# Substitutions in a nanobody designed against a hemerythrin-like protein

The target is a hemerythrin-like domain-containing protein from Magnetococcaceae.

Target sequence: MSQFALSRTGIESIDSQHETLFDLINTLSDDEGQTESIVLVLNEYVERHFAHEESFMLADSYDGFTEHVEMHHQFTAQMPKLAKKLLEEPSEVNRREILDALKKYLIDWLVNHINKTDAELFANPTQFKNSAETLS

Starting nanobody, numbered sequentially along the chain: EVQLVESGGGLVQPGGSLRLSCVGSGRISSRTLMGWYRQAPGQEPEFLARILGPDITFYADSVKGRFTISRDLAKSTVYLQMDYLKPEDTAVYYCNADDVRLGINAWGQGTQVTVSS

Predicted structure:
């Protein structure tokens, strides 16, 4: 479980989505009644969040767009693979290990992405004020 | 410290409805994951539904379409609307508050639901 605080970008919609993503990742469970539902909700939310960030990048013609989008693509490609391993593992001991590894990967990725990559994108949040209100 | 008090349980006929409430006190916020579980005698506890924020919800397949979780953030209250109740729904229903950021995992004392003709 990550103990790092998420940096705030100053764009309320983005900051709220970052907090929701952190909270969603922590809902992951190897309980067979919950796992598939949580993975679907998380995946859908991640896709919407990345699209929202990308819209800010396009609105400002952000120089780092290609690199940032590639990070998003790598995450959305890797997450379903790890989730599939969790959903298909029959051993309770192994499922717990896979769950712990998945949560650590997702939290470490998210914290690093927010605190470094998104911080660079939103270094001057007042220049996004109109877009943030519209896209909220 | 977090405290949870469930209410709304009781005796109901098959096909009937009940609405459970769970009032929370203490350090509970919109980022606190609230949920409902149940346990029948001799059975393991069963996840039913959870809600994050005002409207992100998760349901067990066994109750999807019959049970609805919701919350009123201003009242620190979470609800479970249970429709089309069956004898198999007879159990003690527990509210849970889980907030990893604050180190909270609290349970209520439970409320009995009995579905019997």
């Amino acid at each position: 479980m990550s103990q790092f605080a998420l940096s705030r970008t100053g764009i309320e919609s983005i900051d709220s989505q970052h907090e929701t993503l952190f909270d969603l990742i922590n809902t992951l469970s190897d309980d067979e009644g919950q796992t598939e539902s949580i993975v679907l909700v998380l995946n859908e939310y991640v896709e919407r969040h990345f699209a929202h960030e990308e819209s800010f990048m396009l609105a400002d013609s952000y120089d780092g767009f290609t690199e940032h989008v590639e990070m998003h693509h790598q995450f959305t490609a890797q997450m379903p693979k790890l989730a599939k391993k969790l959903l298909e593992e029959p051993s309770e001991v192994n499922r717990r290990e896979i769950l712990d590894a998945l949560k650590k990967y997702l939290i470490d990725w998210l914290v690093n992405h927010i605190n470094k990559t998104d911080a660079e994108l939103f270094a001057n949040p007042t220049q996004f004020k109109n877009s943030a209100e519209t896209l909220s | 410290e977090v405290q949870l008090v469930e209410s709304g349980g009781g005796l109901v006929q098959p096909g009937g409805s009940l609405r459970l409430s769970c009032v929370g006190s203490g350090r509970i916020s919109s980022r606190t994951l609230m949920g409902w579980y149940r346990q029948a005698p001799g059975q393991e506890p069963e996840f039913l539904a959870r809600i994050l924020g005002p409207d992100i919800t998760f349901y067990a397949d066994s109750v999807k379409g019959r049970f609805t979780i919701s919350r009123d953030l201003a009242k620190s209250t979470v609800y479970l609307q249970m429709d089309y109740l069956k004898p198999e729904d007879t159990a003690v229903y527990y509210c849970n508050a889980d907030d990893v950021r604050l180190g909270i995992n609290a349970w209520g004392q439970g409320t009995q639901v009995t579905v019997s003709s």

All structures here are computed rather than measured, so every effect on binding is a prediction.

1. The first candidate carries F58T in the nanobody's CDR2, where the phenylalanine rests against the target's L24, I38 and V41. Predicted affinity falls, and the starting design remains the template. The variant has no reliable modelled pose. Threonine is small and partly polar, so it probably cannot cover this hydrophobic patch as an aromatic ring does.

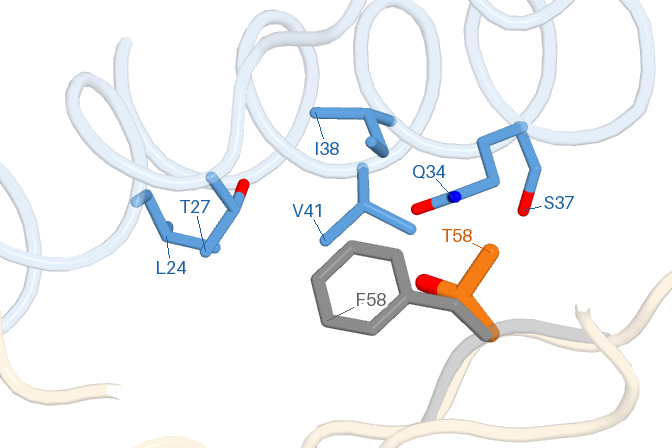
F58T overlaid on the earlier pose near target L24, I38 and V41, with the old side chain gray, the new one orange and target residues blue. Throughout, dashed lines are the polar contacts of just the one model drawn; a bond that most other predictions lack is treated as absent in the text.

2. L52I alters a CDR2 leucine that lies against D23 and L24 on a target helix. The calculation disfavors the substitution, which is dropped, and leaves the binding geometry uncertain. Isoleucine is similarly hydrophobic but branches closer to the backbone, suggesting that shape matters here.

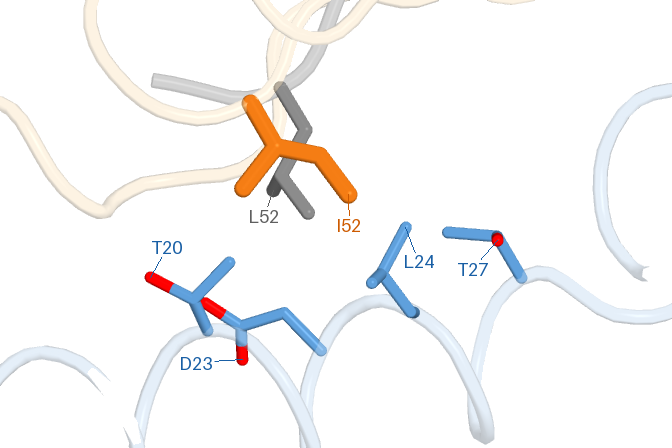
L52I beside target T20, D23, L24 and T27.

3. In CDR1, R31H replaces an arginine that contacts the target's E19 and D23 and forms salt bridges with both. The substitution is predicted to strengthen binding, and this candidate becomes the template. H31 touches D23 and hydrogen-bonds to it. Meanwhile, R101 in CDR3 gains salt bridges to both acids and a hydrogen bond to the E19 backbone. The shorter histidine may make room for R101, allowing two binder residues to share the acidic patch.

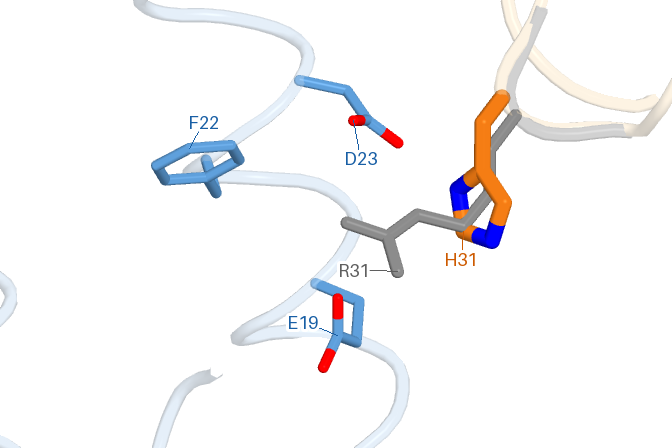
R31H with target E19, F22 and D23.

4. V100I adds one carbon to a CDR3 valine that sits against the target's N26. Predicted affinity falls sharply, and valine is retained. No dependable pose emerges for the variant. Space beside N26 may be tight, although that single contact hardly explains so large an effect.

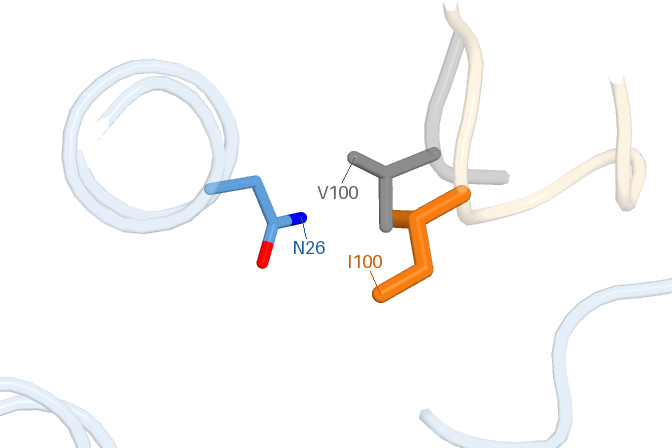
V100I next to target N26.

5. The next candidate, L33I, changes a CDR1 leucine in contact with the target's T27. It comes out far behind in the prediction and is set aside. The model cannot place it with confidence. The two side chains are isomers, so a difference in fit is more plausible than one in hydrophobicity, but the contacts reveal no specific cause.

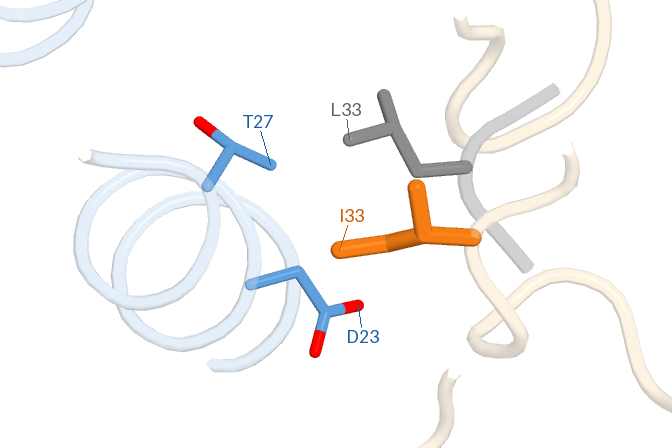
L33I near target D23 and T27.

6. I56R puts a long, charged side chain in place of the CDR2 isoleucine that leans on the target's Y45. This is predicted to diminish binding greatly, leaving the template unchanged. The pose is unresolved. Arginine probably gives up a compact nonpolar contact with the tyrosine while bringing a charge that is costly to shield from water.

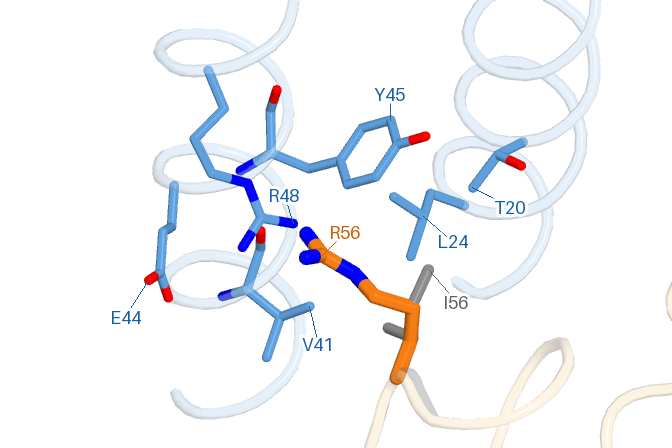
I56R overlaid on the earlier pose, among target L24, V41, E44, Y45 and R48.

7. F58W enlarges the CDR2 ring that initially covers the target's L24, I38 and V41. Predicted affinity rises, and W58 joins H31 in the template. Tryptophan keeps the contacts with L24 and I38, loses V41, reaches T27 and S37, and forms a hydrogen bond with Q34 in a target loop. Its broad indole ring, which also carries a hydrogen-bond donor, appears well suited to a hydrophobic patch with a polar rim.

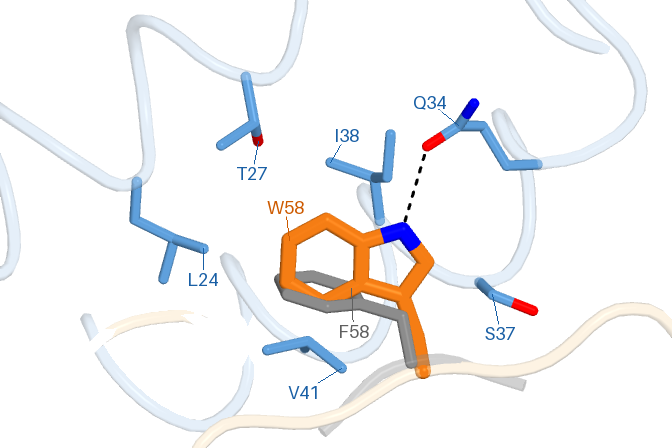
F58W with target L24, T27, Q34, S37, I38 and V41.

8. W58Y exchanges that tryptophan, with its Q34 hydrogen bond and its contacts to target L24, T27, S37 and I38, for tyrosine. The candidate is strongly disfavored by the calculation, so tryptophan stays. No trustworthy pose is obtained. Tyrosine is also aromatic and can donate a hydrogen bond, but its smaller ring and differently placed donor probably cannot reproduce the indole's fit.

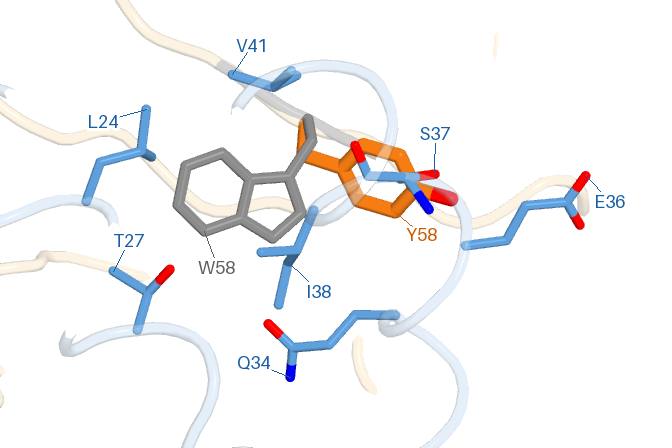
W58Y overlaid on the earlier pose, near target L24, T27, Q34, S37 and I38.

9. R101A shortens the CDR3 arginine that forms salt bridges with target E19 and D23 and hydrogen-bonds to the E19 backbone. The substitution is predicted to weaken binding severely and is not kept. The variant's placement is uncertain, but a methyl group can make none of these interactions, and their loss is the likely cause.

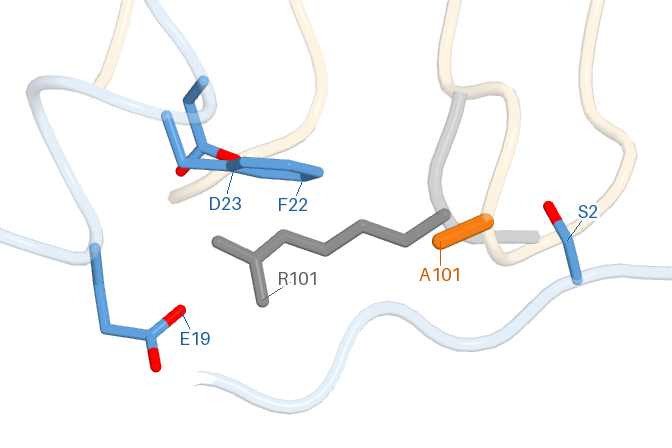
R101A overlaid on the earlier pose, facing target E19, F22 and D23.

10. R101S puts a small polar residue in place of the same arginine, the partner of target E19 and D23. Predicted affinity again falls steeply, and R101 remains. This variant also lacks a credible pose. Serine's hydroxyl seems to be no substitute, and together the two replacements suggest that the site needs reach, positive charge or both.

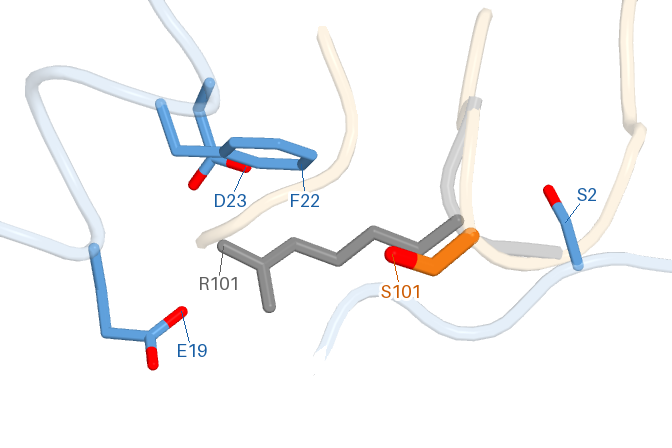
R101S overlaid on the earlier pose, facing target E19, F22 and D23.

11. Y59M changes a CDR2 tyrosine whose contact with the target is a backbone hydrogen bond to S37. The candidate comes out far behind in the prediction and is discarded. Its binding mode is unclear. Methionine has the same backbone groups available, so the contacts do not explain the loss.

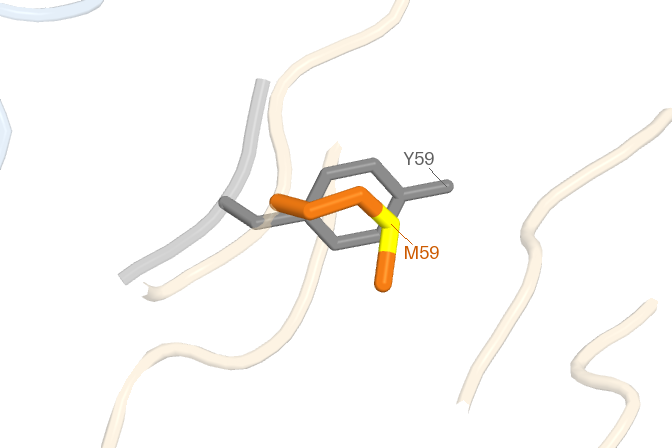
Y59M, with no target residue close enough to be drawn.

12. In CDR1, H31S replaces the histidine that touches and hydrogen-bonds to the target's D23. The calculation heavily disfavors it, and histidine is preserved. No convincing pose is found. Serine should leave R101 at least as much room, so vacating space seems insufficient. Histidine probably contributes through its own contact with D23, which serine may be too short to match.

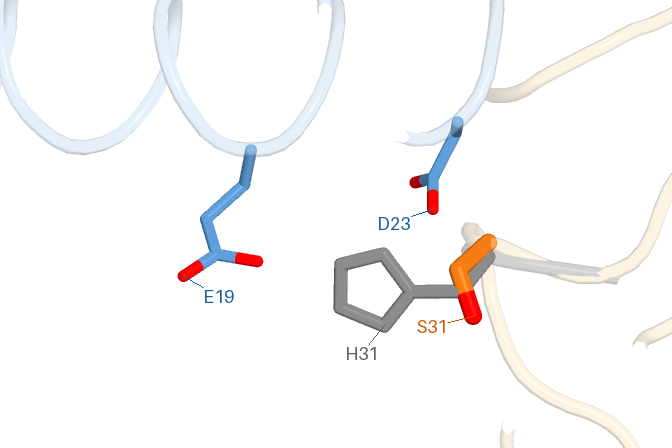
H31S overlaid on the earlier pose, beside target E19 and D23.

13. I56F introduces an aromatic ring where the CDR2 isoleucine meets the target's Y45. A large drop in predicted affinity follows, so the template keeps I56. The model settles on no reliable arrangement. Since phenylalanine and arginine both fare badly, the position may need a compact side chain, with hydrophobicity alone being insufficient.

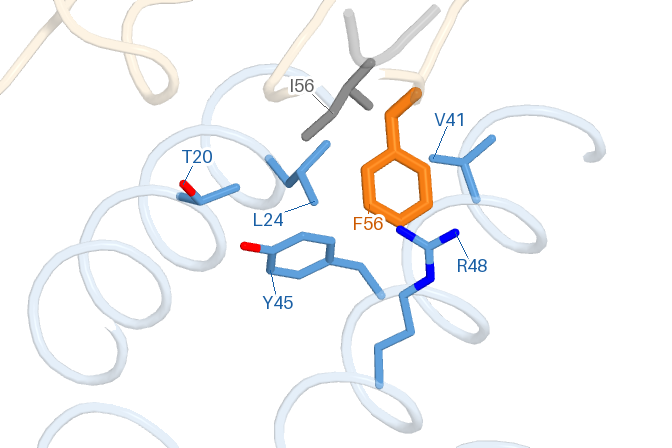
I56F among target T20, L24, V41, Y45 and R48.

14. L33V shortens the CDR1 leucine that rests on the target's T27. It is predicted to boost binding and enters the template alongside H31 and W58. V33 only grazes T27, so added contact at this position does not account for the gain. Valine and isoleucine both branch next to the backbone yet have opposite outcomes, which rules out branching as the sole explanation. The smaller valine may let neighboring residues settle better against the target.

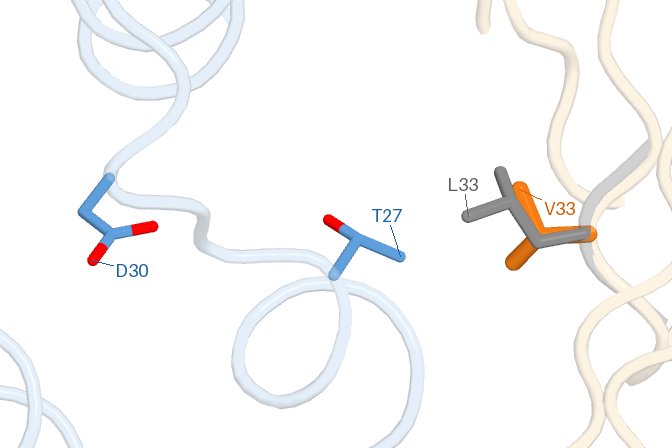
L33V near target T27 and D30.

15. W58Y is now tested in the V33 background, where the tryptophan contacts target T27, Q34, S37 and I38 and still hydrogen-bonds to Q34. Tyrosine is once more predicted to weaken binding greatly, and W58 is retained. Its pose again cannot be established. The same result in two templates supports the inference that the indole's size and geometry matter.

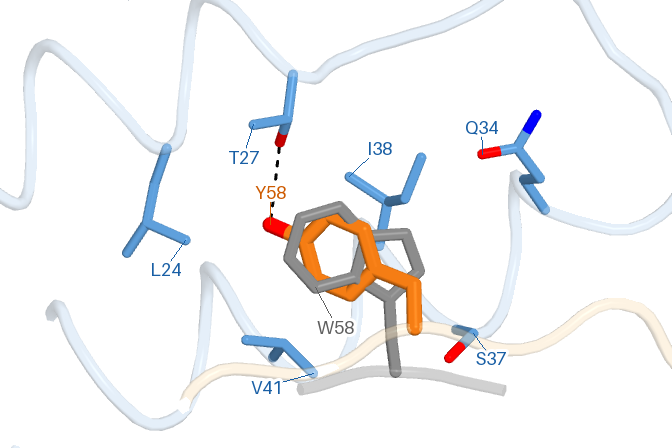
W58Y with target L24, T27, Q34, S37, I38 and V41.

16. Y59R places arginine at the CDR2 position that makes the backbone hydrogen bond to target S37. Predicted affinity is essentially unchanged, and the template keeps tyrosine. R59 makes only marginal contact with S37. An aromatic ring therefore seems dispensable here, although the contacts do not show why arginine is tolerated when methionine, in the preceding template, is not.

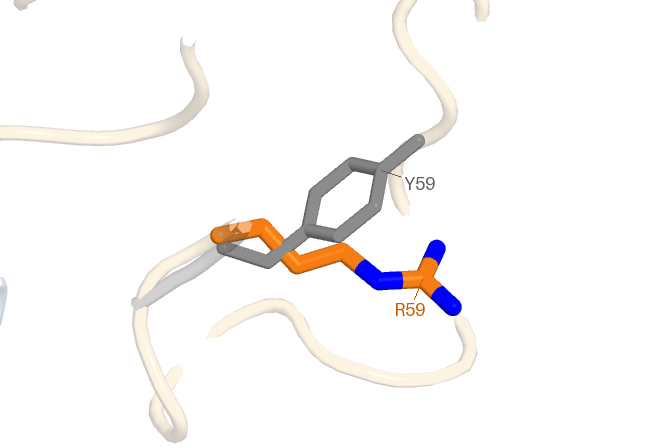
Y59R, with no target residue near enough to be shown.

The best design overall is candidate 14, which combines R31H, L33V and F58W. It comes out far ahead of the starting nanobody in the prediction, and its interface is modelled with confidence.

Final sequence: EVQLVESGGGLVQPGGSLRLSCVGSGRISSHTVMGWYRQAPGQEPEFLARILGPDITWYADSVKGRFTISRDLAKSTVYLQMDYLKPEDTAVYYCNADDVRLGINAWGQGTQVTVSS

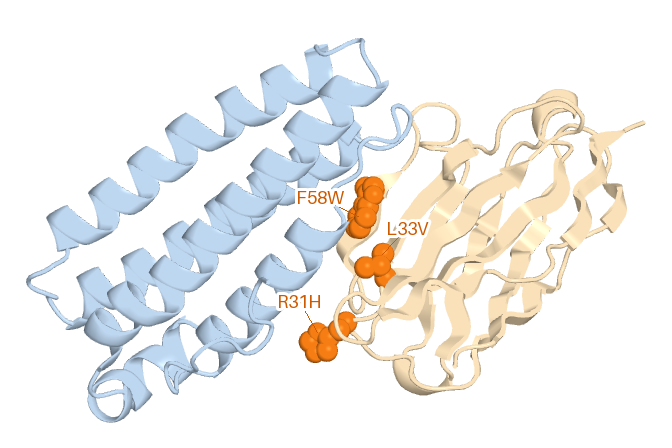
The whole final complex, with the target pale blue, the nanobody pale orange and the side chains that differ from the start as orange spheres.

The predictions favor a binder that serves two neighboring regions of this target. At the acidic pair E19 and D23, they favor a long, positively charged side chain at binder position 101, where arginine forms both salt bridges and also lies against target F22. Histidine at position 31 complements it with a hydrogen bond to D23. At the surface formed by target T27, Q34, S37 and I38, they favor tryptophan at position 58, which combines broad contact with a hydrogen bond to Q34.

Around these anchors, the calculation prefers aliphatic side chains of particular shapes: binder L52 against target D23 and L24, I56 against Y45, V100 against N26, and a small valine at position 33 near T27. Binder Y59 supplies a backbone hydrogen bond to S37, and arginine does about as well there. Binder F47 and R50 also engage target Q34, while binder D61 lies near the like-charged target E36, but none of these three is varied, so their contributions are untested.

The predictions argue against alanine or serine at 101, serine at 31, threonine or tyrosine at 58, arginine or phenylalanine at 56, and methionine at 59. They also disfavor isoleucine at 33, 52 and 100, so even a chemically conservative substitution should not be assumed to fit this surface.